# Mutating a nanobody against an XRE family transcriptional regulator

The target is an XRE family transcriptional regulator from Bacteroidota.

Target sequence: MESPSHLRHIGAMVKQAREYRGLSQEKLAENAALRRATIVDIELGKTNFEINTLVRIASALNFYLDVNLTPAD

Starting nanobody sequence: QVQLVETGGGLVQAGGSLRLSCAASGNIFSILTNGWFRQAPGKQRELVAAIAREGIKLYADSVKGRFTISRDNTKGSVYLQMNSLKPEDTAVYYCAAMVELEDGSLKNYWGRGTQVTVSS

Predicted starting complex, target first:
Amino acid sequence: MESPSHLRHIGAMVKQAREYRGLSQEKLAENAALRRATIVDIELGKTNFEINTLVRIASALNFYLDVNLTPAD
Amino acid sequence: QVQLVETGGGLVQAGGSLRLSCAASGNIFSILTNGWFRQAPGKQRELVAAIAREGIKLYADSVKGRFTISRDNTKGSVYLQMNSLKPEDTAVYYCAAMVELEDGSLKNYWGRGTQVTVSS
């Protein structure tokens, strides 16, 4: 089954942030208390991760996550 | 291919504000995420803020609460509103886009940068 586009977009954002912090996927996984395979799958948009997972990743990268609901109308 | 052009940099006193703009052209619908980076003299380039197409954002600790990234999805434009500027914010600011290529790999495209100078 093809990955939803939002997972690919968020995964790319994680990859962008990780690379410019100079962290390997392994080091990010260690800092976020996740398995390396989990980071790999997230960056590729292959997993429907929980929001708490994204919060842990952002914290491990020393970034603040900002999520807003915007009216569709 | 994607082309990015930054505008809005300049000289401002500490405590002031600037708004940076990034115009994108080319295959803009292949952009997965946008970011603003900065590089001060003698330092490594750092990610300041990022935005996914759905509006989820990341901010560096050093700019949280002072800078706001936004995106106009119809134009493909990305903005950085910078408030309460400090001399430490002095840097060249680069707009970046991470693009998914046809083979599924990701590639960063960069603008040429705009200078922001904050005087005390």
């Amino acid at each position: 089954m093809e990955s939803p586009s939002h997972l690919r977009h968020i995964g790319a954002m994680v990859k962008q942030a990780r690379e410019y912090r100079g962290l390997s996927q392994e080091k990010l996984a260690e800092n976020a208390a996740l398995r390396r395979a989990t980071i790999v799958d997230i960056e590729l948009g292959k997993t429907n991760f929980e929001i708490n997972t994204l919060v842990r990743i952002a914290s491990a990268l020393n970034f603040y996550l900002d999520v807003n609901l915007t009216p569709a109308d | 291919q994607v082309q990015l052009v930054e505008t809005g940099g300049g000289l401002v006193q500490a405590g002031g504000s600037l708004r940076l703009s990034c115009a994108a052209s080319g295959n803009i619908f292949s952009i997965l995420t946008n970011g603003w980076f900065r590089q001060a003299p003698g330092k490594q380039r750092e990610l300041v803020a990022a935005i996914a197409r759905e509006g989820i954002k990341l901010y560096a600790d050093s700019v949280k609460g002072r800078f706001t990234i936004s995106r106009d999805n119809t134009k493909g434009s990305v903005y950085l509103q910078m408030n309460s500027l400090k001399p430490e914010d002095t840097a060249v600011y680069y707009c970046a886009a991470m693009v998914e290529l046809e083979d599924g790999s990701l590639k960063n495209y960069w603008g040429r940068g705009t200078q922001v100078t904050v005087s005390s």

Every structure and binding effect described here is a computational prediction, not a measurement.

## L32F, E54D, Y59H and N108Y

The binder's Leu32 touches target His9 and Ala12, while its Glu54, Tyr59 and Asn108 hydrogen-bond to target His9, Tyr64 and Tyr20, respectively. What is your verdict on L32F, E54D, Y59H and N108Y together: tighter, looser or the same?

Looser, by prediction, so the starting design remains the current lead. No reliable bound structure emerges, and the blame cannot be assigned to any one mutation.

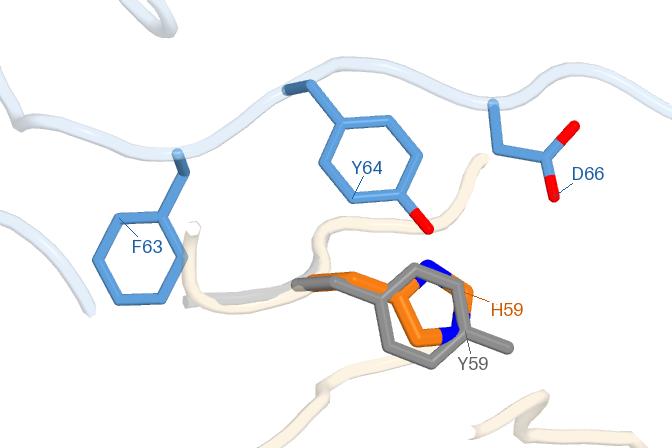
Y59H is shown with the old side chain in gray, the new one in orange, and target Phe63, Tyr64 and Asp66 in blue. Only one of the repeated predictions is pictured each time, with dashes for its possible hydrogen bonds; the discussion ignores those that don't recur across predictions.

## A52L, R53L, E54S and L58W

In the binder's CDR2 loop, Ala52, Arg53 and Glu54 all meet target His9, and Leu58 lies against target Met13, Phe63 and Leu65. Is a variant with A52L, R53L, E54S and L58W an improvement over the current lead?

No, it is predicted to be a large step backward, with no dependable placement on the target. The larger side chains at 52 and 58 may crowd the interface, though neither is tested alone here.

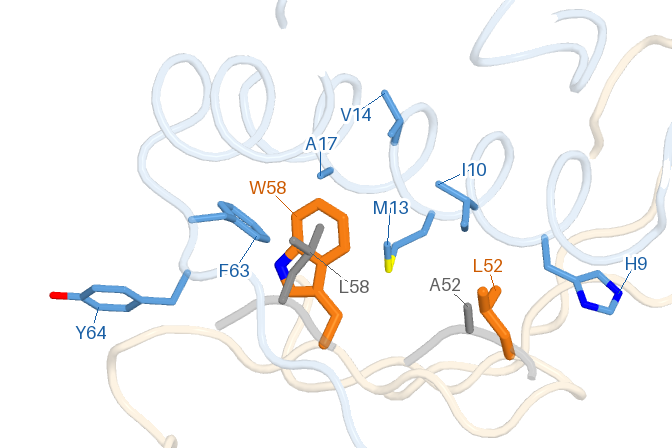
L58W and A52L are shown with target residues including His9, Met13 and Phe63.

## I56P

Ile56, also in CDR2, contacts target Ile10, Met13 and Val67. If I56P were made, would binding suffer?

No, predicted binding actually improves, and this variant becomes the current lead. Pro56 keeps only the contact with target Ile10 in this model, so added packing does not explain the gain. Proline restricts the backbone and may help hold the loop in its bound shape.

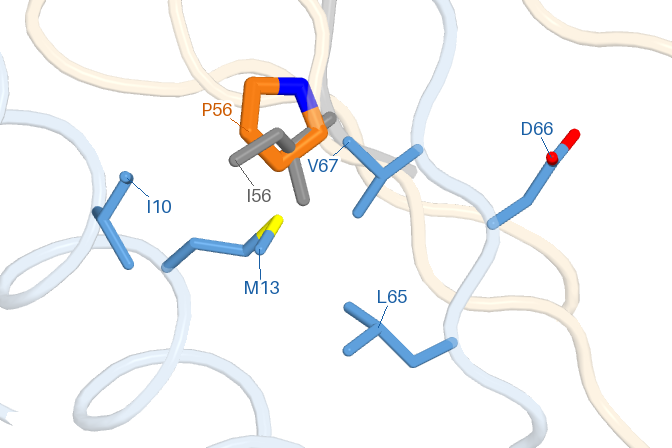
I56P is shown with target residues including Ile10, Met13 and Val67.

## Y59P

Tyr59 of CDR2 makes a backbone-to-backbone hydrogen bond with Tyr64 in a target strand and rests against target Asp66. Is Y59P likely to gain or lose affinity?

It is predicted to lose affinity and is dropped. Pro59 retains the backbone bond, but binder Asp61 shifts from target Tyr64 to Asn62, and binder Glu54 loses its hydrogen bond to target His9. Proline may distort a segment that has to lie alongside the strand.

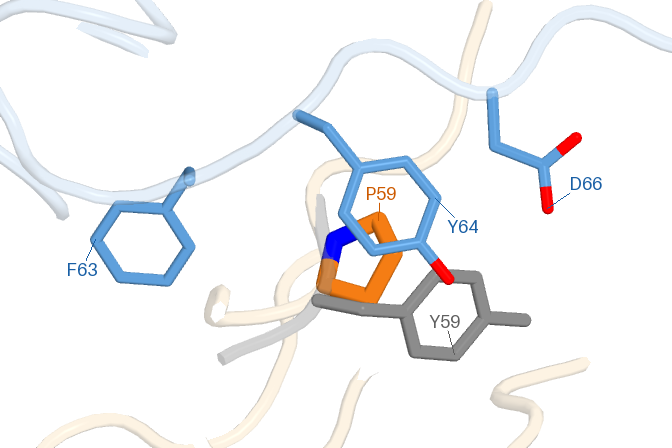
Y59P is shown with target Phe63, Tyr64 and Asp66.

## L58S

Recall that binder Leu58 sits among target Met13, Phe63 and Leu65. Does L58S make binding tighter, looser or no different?

Far looser, the prediction says, and the current lead stands. The variant has no trustworthy bound arrangement. Leucine suits this hydrophobic patch between helix and strand, where a small, polar serine probably leaves a gap.

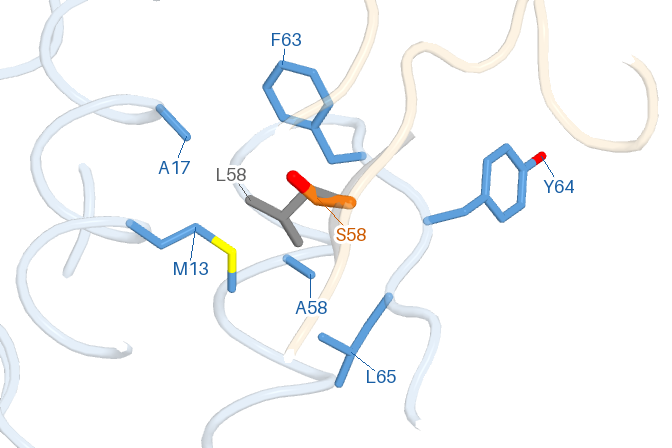
L58S is laid onto the earlier design's pose, with target residues including Met13, Phe63 and Leu65.

## E54A

Glu54 of CDR2 leans on His6 and His9 of the target helix and hydrogen-bonds to the latter. Does E54A improve on the current lead?

Yes, the predicted improvement is large, and E54A joins I56P. Ala54 touches both histidines and bonds to His9 through its backbone, while the backbone of binder Gly104 gains a hydrogen bond to target Arg8. Alanine may preserve the useful contacts without the cost of confining a flexible, charged side chain.

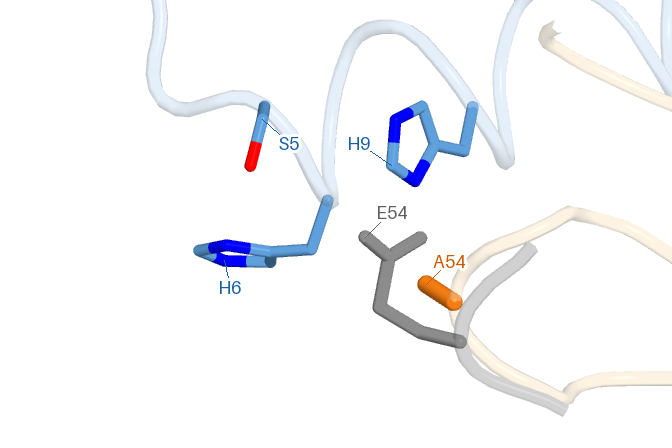
E54A is shown with target Ser5, His6 and His9.

## N108K

In the current lead, Asn108 of CDR3 only grazes target Glu19. Would binding suffer with N108K?

No, it is expected to hold steady, and the mutation is not adopted. Lysine could in principle pair with glutamate, but Lys108 finds no lasting partner, and binder Met98 loses contact with target Ala12. Position 108 seems to contribute little here.

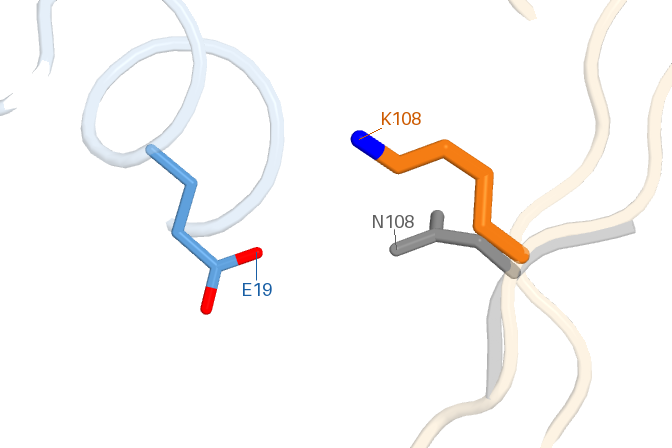
N108K is shown with target Glu19.

## T33D, A50P, A54T and K57N

Thr33 of CDR1 touches target Ala12, Met13 and Gln16. In CDR2, Ala50 meets target Met13, Ala54 meets the two histidines, and Lys57 pairs backbones with target Asp66. Should T33D, A50P, A54T and K57N together gain or lose affinity?

They are predicted to lose a great deal and are discarded. With no credible complex to inspect, we can only suspect the charge placed beside target Met13, or backbone strain from binder Pro50.

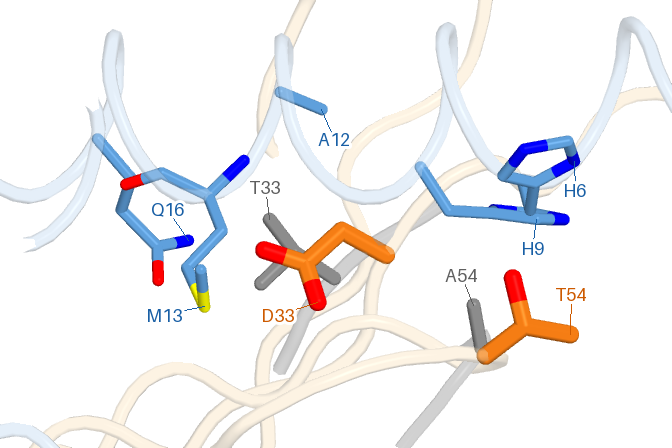
T33D and A54T are shown with target His6, His9, Ala12, Met13 and Gln16.

## R53I

Arg53 of CDR2 rests against target His9. How would you call R53I: tighter, looser or unchanged?

Looser in the prediction, so arginine stays. Ile53 still touches target His9, and the contacts do not explain the loss.

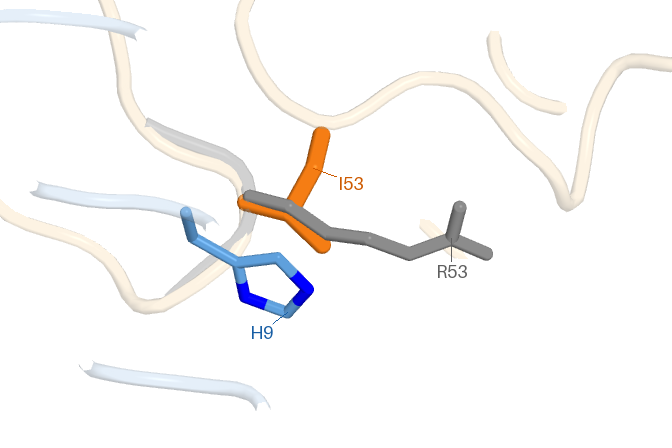
R53I is shown with target His9.

## A52T, A54D, M98R and L101G

Binder Ala52 now contacts target His9, Ile10 and Met13, and binder Ala54 contacts target His6 and His9. In CDR3, Met98 covers target Ala12, Lys15 and Gln16, while Leu101 has no regular partner. Are A52T, A54D, M98R and L101G together an improvement?

No, they are a large computed setback and are left behind. The binding geometry is uncertain. Arg98 might be repelled by target Lys15, or Thr52 might fit poorly, but the effects cannot be separated.

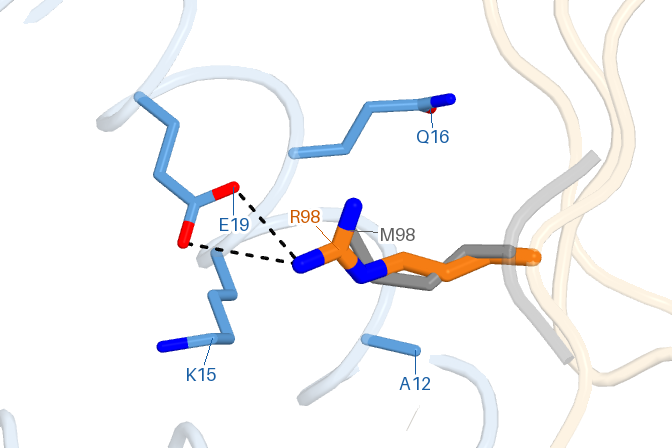
M98R is shown with target Ala12, Lys15, Gln16 and Glu19.

## A52Y

Consider binder Ala52 alone, tucked against target His9, Ile10 and Met13. If A52Y were made, would binding suffer?

Yes, predicted binding suffers badly, and alanine stays. No convincing complex forms in the model. A methyl group already reaches the helix, so there is probably no room for a tyrosine ring. That reading also fits the earlier variants carrying leucine or threonine here.

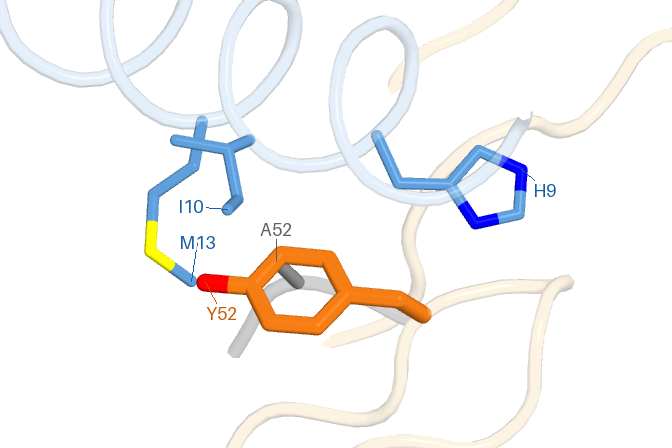
A52Y is shown with target His9, Ile10 and Met13.

## R53Y, P56F, K57Y and L106R

In the current lead's CDR2, Arg53 touches target His9, Pro56 touches target Ile10 and Val67, and Lys57 bonds to the backbone of target Asp66. Leu106 of CDR3 lies on target Ala12 and Lys15. Would you expect R53Y, P56F, K57Y and L106R to gain or lose affinity?

The prediction is a loss, and none is kept. Tyr53 moves to target His6 and Ile10, Phe56 additionally reaches target Leu54, Tyr57 keeps the backbone bond, and Arg106 bonds to the backbone of target Glu43. Binder Ala54 leaves both histidines for target Thr70, suggesting that the added bulk displaces the loop.

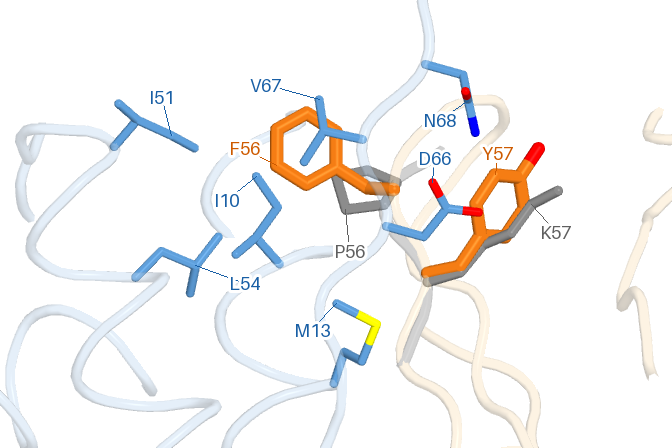
P56F and K57Y are shown with target residues including Ile10, Leu54, Asp66 and Val67.

## S30G, T33S, A54V and P56V

In CDR1, Ser30 has no stable contact, and Thr33 meets target Ala12, Met13 and Gln16. In CDR2, Ala54 meets target His6 and His9, and Pro56 meets target Ile10 and Val67. With S30G, T33S, A54V and P56V, is binding tighter, looser or the same?

It is modelled as looser, so the current lead holds. Yet Ser33 gains a hydrogen bond to target Gln16, Val54 adds target Ile10, and Val56 adds target Met13. These contacts do not account for the decline, though giving up proline's rigidity may contribute.

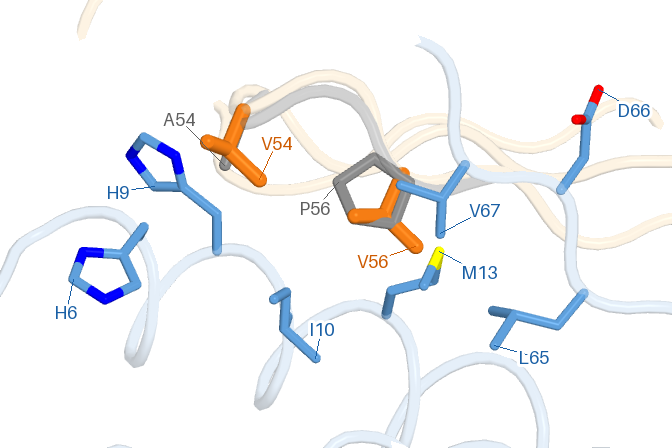
P56V and A54V are shown with target residues including His6, His9, Ile10, Met13 and Val67.

## R53S

Return to binder Arg53 and its contact with target His9. Is R53S an improvement over the current lead?

No, it is a predicted step backward and is set aside. Ser53 keeps that contact, while binder Leu106 loses target Ala12. Since both isoleucine and serine fall short, arginine's length or charge may matter in a way the contacts do not reveal.

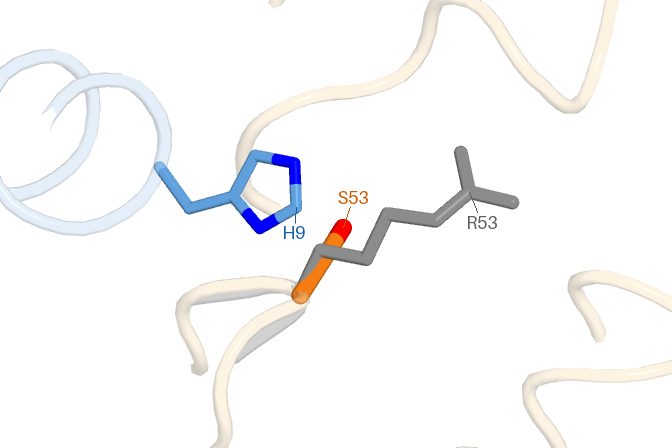
R53S is shown with target His9.

## T33S, E100L, L106D and N108K

Binder Thr33 sits against target Ala12, Met13 and Gln16. In CDR3, Glu100 forms a salt bridge with target Arg8, Leu106 touches target Ala12 and Lys15, and Asn108 brushes target Glu19. Would T33S, E100L, L106D and N108K together hurt binding?

No, computed binding improves, and all four enter the current lead. Asp106 forms salt bridges with target Arg8 and Lys15, Ser33 hydrogen-bonds to target Gln16, and binder Leu100 and Leu32 reach target Pro4. Lys108 remains marginal. An acid between two basic residues is a plausible source of the gain, although no variant isolates it.

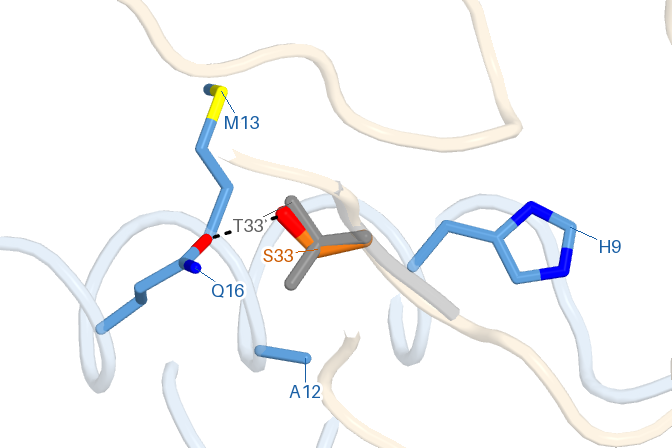
T33S is shown with target His9, Ala12, Met13 and Gln16.

## L32R, N34T, Y59F and D106Y

In CDR1, Leu32 now touches target Pro4, Arg8, His9 and Ala12, while Asn34 skims target Gln16. Binder Tyr59 pairs with the target strand, and binder Asp106 bridges target Arg8 and Lys15. Are L32R, N34T, Y59F and D106Y likely to gain or lose affinity?

They are predicted to lose heavily and are not kept. Thr34 and Phe59 preserve the old contacts, but Arg32 gives up target Pro4 and Arg8 while hydrogen-bonding to target His9. Tyr106 bonds to the backbone of target Arg8 but cannot form the salt bridges. Those losses may outweigh a new salt bridge between binder Lys108 and target Glu19.

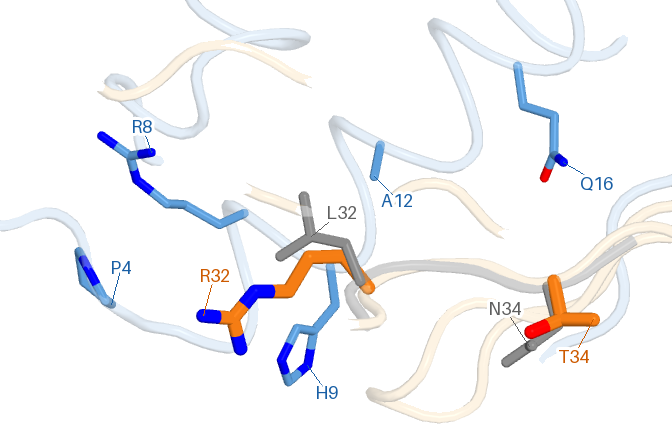
L32R and N34T are shown with target Pro4, Arg8, His9, Ala12 and Gln16.

## The design with T33S, E54A, I56P, E100L, L106D and N108K

The best design overall carries these six mutations. It has a confidently modelled interface and is predicted to bind far better than the starting nanobody.

Final sequence: QVQLVETGGGLVQAGGSLRLSCAASGNIFSILSNGWFRQAPGKQRELVAAIARAGPKLYADSVKGRFTISRDNTKGSVYLQMNSLKPEDTAVYYCAAMVLLEDGSDKKYWGRGTQVTVSS

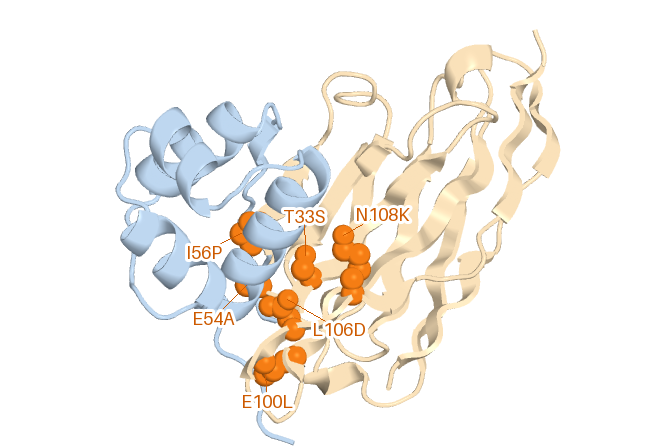
The whole final complex is shown with the target in pale blue, the binder in pale orange and the side chains that differ from the start as orange spheres.

So what does this target want from a binder? The predictions favor a CDR2 that fits closely against both helix and strand. That means hydrophobic Leu58 against target Met13, Phe63 and Leu65, small alanines at binder positions 52 and 54 beside target His9, arginine at 53 and proline at 56. The backbones of binder residues 57 and 59 pair with target Asp66 and Tyr64.

Beyond CDR2, the predictions favor a combination whose parts are less certain individually: an acid at binder position 106 for target Arg8 and Lys15, leucines at 32 and 100 around target Pro4, and a small hydroxyl side chain at 33 near target Gln16.

They disfavor bulk at binder position 52, a small polar residue at 58, proline at 59, glutamate in place of Ala54, and the tested replacements of Arg53. Extra contacts alone do not ensure better predicted binding.